Scientist: The target is YurT, an uncharacterized protein from Bacillus subtilis.

Target sequence: MKIVVTSIFVQDQDMALEFYTEKLGFIKKEDVPMGKFRWITLVSPDDQDGTELLLEPNEHPAAKEYQKKIFSEGLPATMFGVADIQKEYNRLKEKGVTFTTEPTKMGEVTIAVFDDTCGNLIQIVQK

Starting minibinder: SKNLSKRERQRLKVRREFEVLLMVVRTHPMMQAMNRDDLKDVLKEKQDLFEKDKDILTDDDKEIYRRAVKSLKEVIAEKQ

Predicted complex (target, then binder):
């Protein structure tokens, strides 16, 4: 069994696509029209045949309520791995990304948390 | 794909649109969030695409289209 697609809820797919490609550096792999929504998936530049991240619209009422609650509690929606968290923090700060947690060592790992402007807090981790 | 003709690249793109629809129409929350009119808009979008490009589609591509549209029509009929 292999993880092929996983998702995050986003408030606006166009804004999310811009943030995740232009700021975070993900690559758009799929973009299929589906009426008022699109099937948009992203991949990491260094793992383009790997797991795809779906930018899923939060239109379903349960998704909208869940996303709002998790964000309001300051909880990350998901976690991404980075090779050099201080370098990524500096790069993303220069691009205007707002961090709610600056790089913080937690035992053997270092974490940071930022606002993706799409309704989520995102944790990044360096092991 | 960079070695494919323009016609073959278009065929694969259209096939992929039907495959994604078939995959998500019953089971994905983004489709569940759509009302009947939204789903009818998806149906028209895919039917228009089929009529536009049917001459470049294989029989297998057309079968995927027919299955996807059949499922979408069933979901539309089930909506309140």
């Amino acid at each position: 069994m292999k993880i092929v697609v996983t998702s995050i809820f986003v408030q606006d797919q166009d804004m999310a696509l811009e943030f995740y490609t232009e700021k975070l550096g993900f690559i758009k792999k799929e973009d299929v029209p589906m009426g008022k929504f699109r099937w948009i998936t992203l991949v990491s530049p260094d793992d383009q045949d790997g797991t795809e991240l779906l930018l899923e619209p939060n239109e379903h009422p349960a998704a909208k309520e869940y996303q709002k609650k998790i964000f309001s509690e300051g909880l990350p929606a998901t976690m991404f791995g980075v090779a050099d968290i201080q370098k990524e923090y500096n790069r993303l700060k220069e691009k205007g990304v707002t961090f709610t947690t600056e790089p913080t060592k937690m035992g053997e790992v270092t974490i940071a948390v930022f606002d993706d402007t799409c309704g989520n807090l995102i944790q990044i981790v360096q092991k | 794909s960079k070695n494919l003709s323009k016609r073959e690249r278009q065929r694969l793109k259209v096939r992929r649109e039907f495959e994604v629809l078939l995959m998500v129409v019953r089971t994905h929350p983004m489709m569940q969030a759509m009302n009947r009119d939204d789903l009818k808009d998806v149906l028209k979008e895919k039917q228009d695409l089929f009529e536009k490009d049917k001459d470049i589609l294989t029989d297998d591509d057309k079968e995927i289209y027919r299955r996807a549209v059949k499922s979408l029509k069933e979901v539309i009929a089930e909506k309140q």

All structures and binding outcomes here are computed, not measured.

Consider E17M+M34I+E45L. Binder Glu17 touches target Val32 and Pro33, binder Met34 touches target Met34 and Phe37, and binder Glu45 meets target Pro33 and hydrogen-bonds to the Gly35 backbone. Does this raise, lower, or preserve predicted binding?

Colleague: It lowers it sharply. Met17 keeps only target Val32, Ile34 keeps only target Phe37, and leucine cannot make Glu45's hydrogen bond. Neighbouring contacts fall away too, so the damage may be shared.

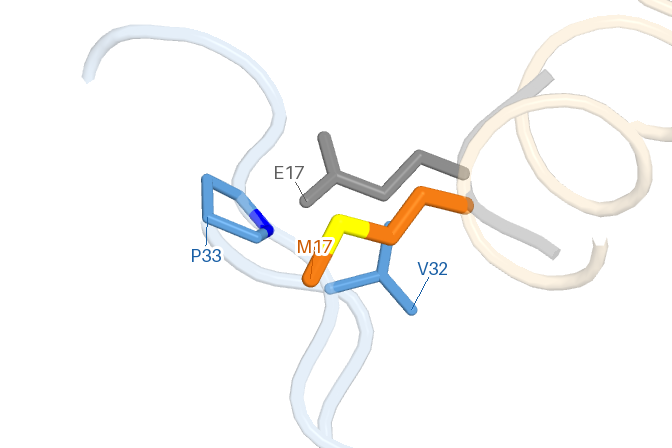
E17M beside target Val32 and Pro33, with the old side chain gray, the new one orange and target residues blue. The close-ups each come from a single predicted structure, whose polar contacts are dashed; a bond that most other predictions lack is treated as absent in the text.

Scientist: Tell me whether E17I+E45Y, replacing the same glutamates around target Pro33, leaves predicted binding better or worse than the baseline.

Colleague: Far worse. The binder cannot be placed reliably on the target, so there are no contacts to explain why.

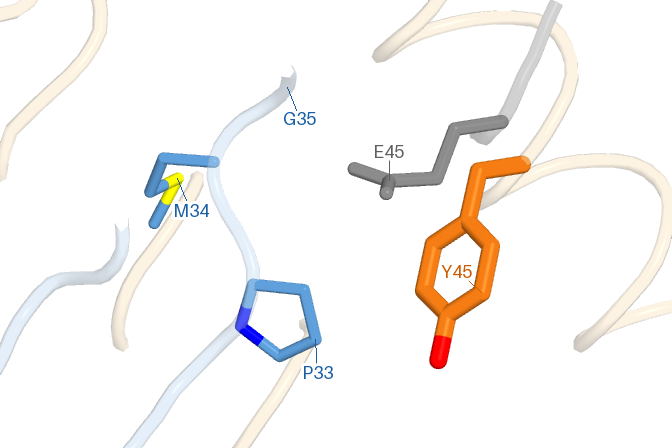
E45Y with target Pro33, Met34 and Gly35.

Scientist: In the binder's first helix, Val20 rests against target Val32, Met34 and Trp39, while its loop residue Thr58 makes no lasting contact. Is modelled binding worse or better with V20I+T58N?

Colleague: Neither; about unchanged. Ile20 fits the same hydrophobic patch and Asn58 stays uninvolved, though some contacts elsewhere with target Pro33 and Met34 disappear.

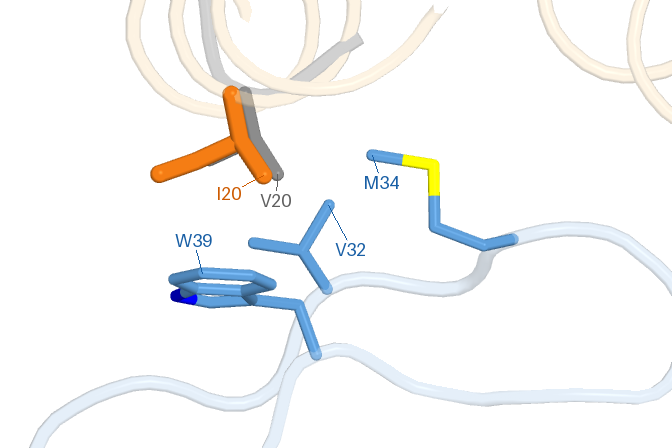
V20I among target Val32, Met34 and Trp39.

Scientist: Binder Met30, in the second helix, touches target Met34, Phe37 and Pro57. Is M30V+E45N, which also replaces the glutamate bonded to target Gly35, tolerated without loss of predicted affinity?

Colleague: No, it drops. Val30 no longer reaches target Met34, and Asn45 has no steady partner. Both may be too short to preserve the old contacts, but this candidate cannot separate their effects.

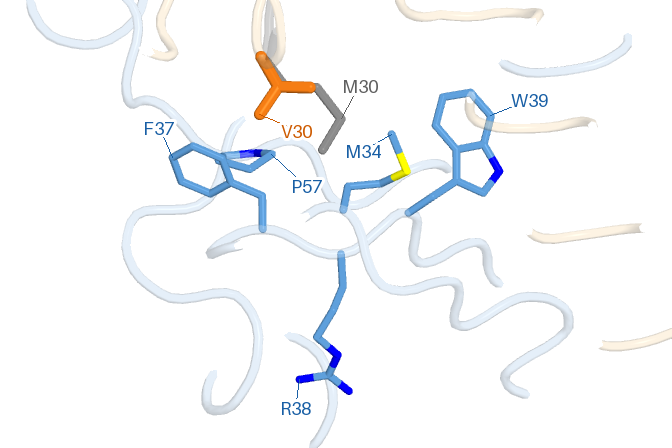
M30V with target Met34, Phe37, Arg38, Trp39 and Pro57.

Scientist: Consider E17V+L21V. Binder Leu21 lies against target Met34, a helical turn from where Glu17 meets target Val32 and Pro33. Does predicted binding rise, fall, or hold?

Colleague: It falls. Val17 loses target Pro33. Val21 still touches target Met34, but binder Val20, Met30 and Val42 let go of it, which suggests looser packing there.

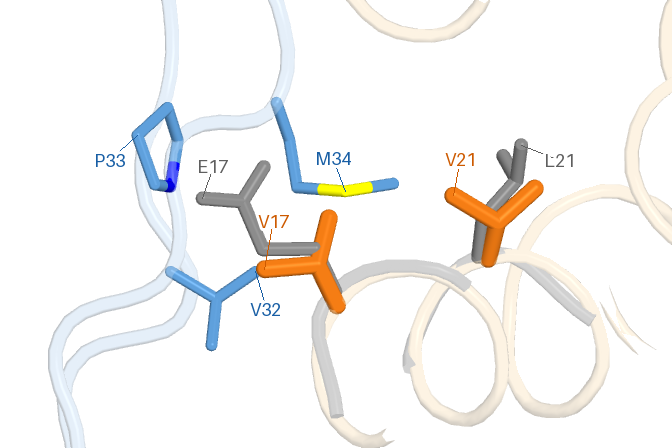
E17V+L21V beside target Val32, Pro33 and Met34.

Scientist: At those same positions, does E17V+L21D leave expected binding better or worse than the baseline?

Colleague: Far worse. Val17 again keeps only target Val32, and Asp21 hardly reaches target Met34. Only position 21 differs from the previous candidate, so aspartate accounts for the steeper fall, probably because a charge suits that hydrophobic surface poorly.

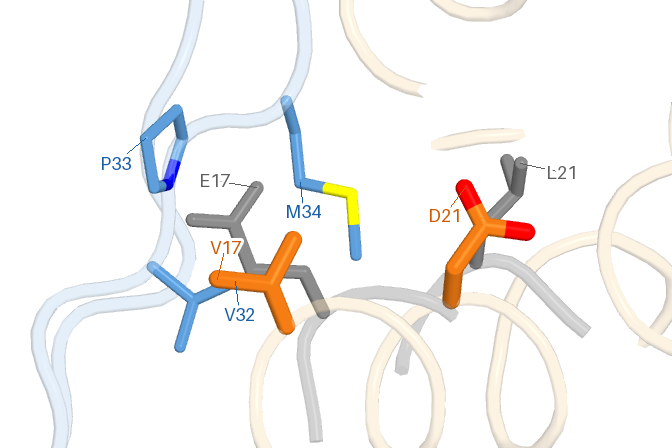
E17V+L21D beside target Val32, Pro33 and Met34.

Scientist: Binder Met23 and Val24 both touch target Trp39, and binder Gln32 grazes target His60. Is predicted binding worse or better with M23I+V24I+Q32H?

Colleague: Neither. Ile24 adds target Met34 and His32 settles against target His60, but Ile23 loses the tryptophan. The gains and the loss may cancel.

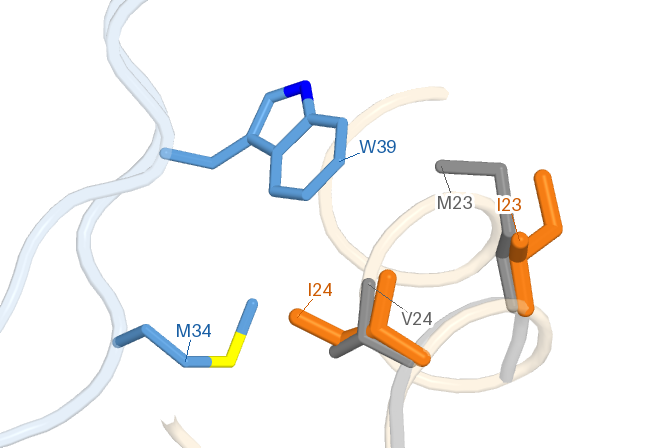
M23I+V24I near target Met34 and Trp39.

Scientist: Binder Gln10 is off the interface, while Glu17 and Val20 share target Val32. Is Q10R+E17H+V20I tolerated without loss of computed affinity?

Colleague: Yes, it is about unchanged. Arg10 finds no steady partner, Ile20 keeps valine's contacts, and His17 touches both target Val32 and Pro33. A ring can apparently stand in for that glutamate.

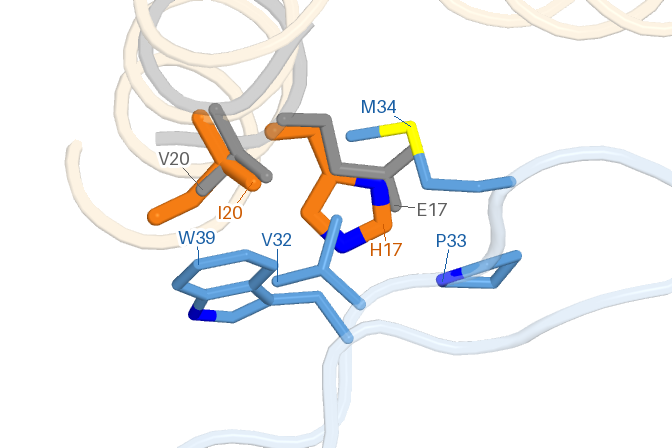
E17H+V20I with target Val32, Pro33, Met34 and Trp39.

Scientist: Consider R16Y+H28R+A33Y. On the binder, Arg16 forms a salt bridge with target Glu30, loop residue His28 touches target Trp39 and Glu56, and Ala33 meets target Glu59 and His60. Does this raise, lower, or preserve predicted binding?

Colleague: It preserves it. Arg28 gains a salt bridge to target Glu56 and a hydrogen bond to target Ser7, and Tyr33 extends to target Pro61. Tyr16 hydrogen-bonds to target Trp39 but gives up the Glu30 bridge, perhaps offsetting those gains.

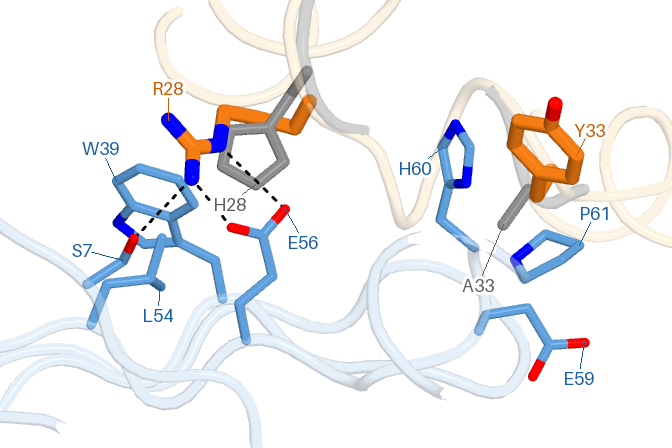
H28R+A33Y with target Ser7, Trp39, Glu56, Glu59, His60 and Pro61.

Scientist: Binder Val20 and Val24 sit a turn apart, both against target Trp39. Tell me whether V20I+V24I leaves predicted binding better or worse than the baseline, still the starting design.

Colleague: Better, and this becomes the baseline. Ile20 keeps its partners, while Ile24 spans target Met34 and Trp39. The extra bulk probably fills the hydrophobic patch more fully. Each swap appeared earlier in a neutral candidate, so neither can take the credit alone.

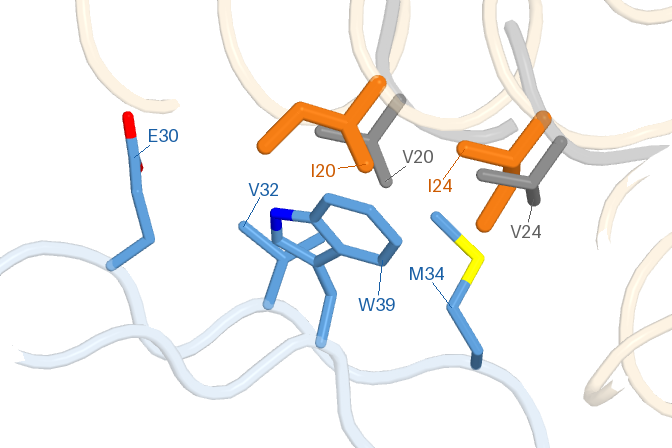
V20I+V24I with target Glu30, Val32, Met34 and Trp39.

Scientist: In this baseline, binder His28 touches target Trp39 and Glu56, and binder Met30 touches target Met34, Phe37, Trp39 and Pro57. Is modelled binding worse or better with H28E+M30V?

Colleague: Neither, so the baseline stays. Glu28 puts a like charge near target Glu56, and Val30 keeps only target Phe37 and Pro57. New contacts, including a hydrogen bond from binder Gln32 to target His60, may compensate. This hints that E45N was the costlier half of M30V+E45N, though the backgrounds differ.

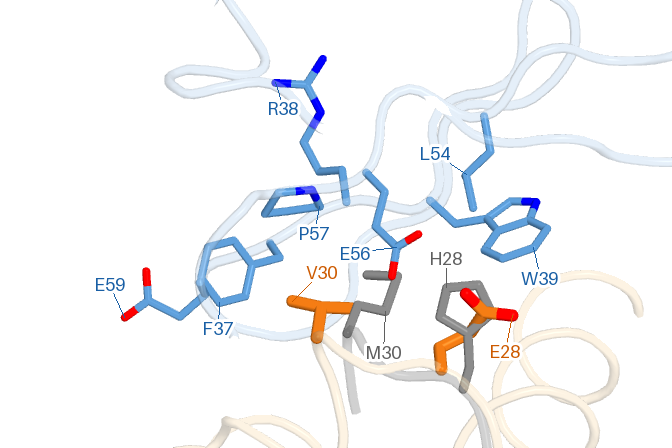
H28E+M30V with target Phe37, Trp39, Glu56 and Pro57.

Scientist: Binder Lys46, in the third helix, hydrogen-bonds to the backbone of target Pro33 and touches target Met34; binder Arg9 has no regular contact. Is R9K+K46Y tolerated without loss of predicted affinity?

Colleague: Yes, though without gain, so neither swap is kept. Lys9 stays off the target. Tyr46 loses target Met34 but retains the backbone bond, which may be what matters there.

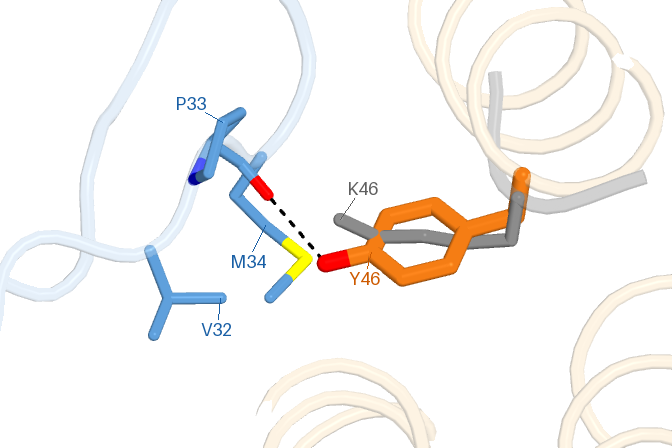
K46Y beside target Val32, Pro33 and Met34.

Scientist: Consider E17Y+P29L. Binder Glu17 now touches only target Val32, and Pro29, opening the binder's second helix, just brushes target Glu56 and His60. Does predicted binding rise, fall, or hold?

Colleague: It rises, and both swaps join the baseline. Tyr17 covers target Val32 and Pro33, as histidine did and methionine and valine did not. Leu29 reaches target Phe9 and His60. Either or both could help by burying more nonpolar surface.

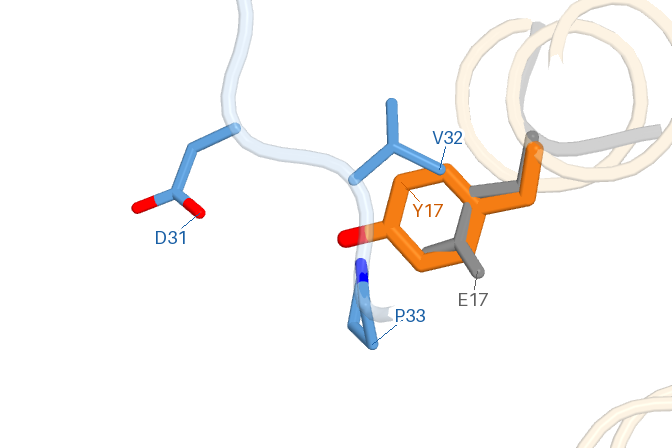
E17Y beside target Asp31, Val32 and Pro33.

Scientist: Binder His28 still meets target Trp39 and Glu56, binder Asp38 forms a salt bridge with target Lys36, and binder Leu49 is off the interface. Does H28R+D38E+L49I leave expected binding better or worse than the baseline?

Colleague: Better, and all three are kept. Arg28 stays against target Trp39, pairs with Glu56 and hydrogen-bonds to Ser7. The backbones of binder Leu29 and Met30 also bond to that glutamate. Glu38 keeps the Lys36 bridge, although near the like charge of target Glu59, and Ile49 remains uninvolved. The network around target Glu56 is a plausible cause, but H28R was also in a neutral candidate, so it may depend on its neighbours.

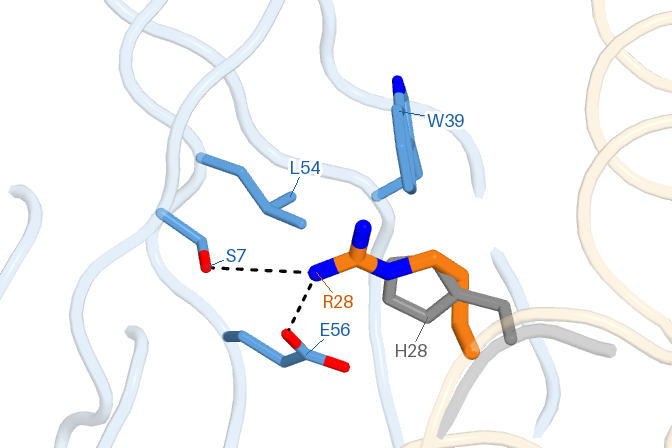
H28R with target Ser7, Trp39, Leu54 and Glu56.

Scientist: Which design comes out best overall?

Colleague: That one, carrying E17Y+V20I+V24I+H28R+P29L+D38E+L49I. It is predicted to bind far better than the start, with a confidently modelled interface.

Final sequence: SKNLSKRERQRLKVRRYFEILLMIVRTRLMMQAMNRDELKDVLKEKQDIFEKDKDILTDDDKEIYRRAVKSLKEVIAEKQ

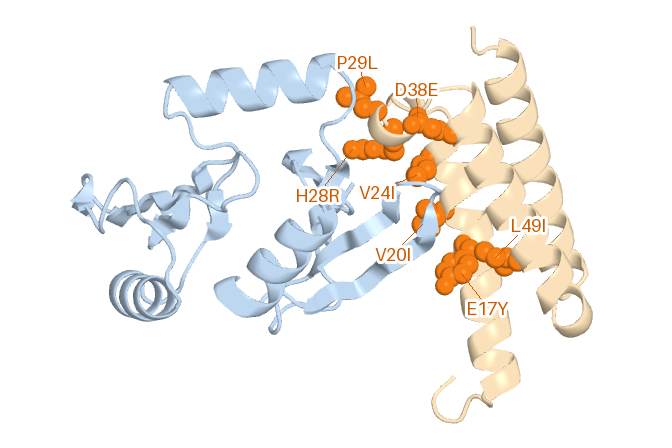
The final complex, with the target pale blue, the binder pale orange and side chains that differ from the start as orange spheres.

Scientist: What does this target want from a binder?

Colleague: The predictions favor hydrophobic cover for target Val32, Pro33, Met34 and Trp39: a ring at binder position 17, isoleucines together at 20 and 24, and leucine at 21, with Met23 and Met30 alongside. Leucine at 29 extends that cover to target Phe9.

Around this patch they favor polar partners: binder Arg28 for target Glu56 and Ser7, Arg16 for target Glu30, an acid at 38 for target Lys36, and side chains at 45 and 46 that hydrogen-bond to the target's backbone. Because swaps came in groups, most of these preferences are inferred.

They argue against aspartate at binder position 21, and suggest caution over aliphatic residues at 17 or replacing Glu45, since every candidate with such a swap loses predicted affinity.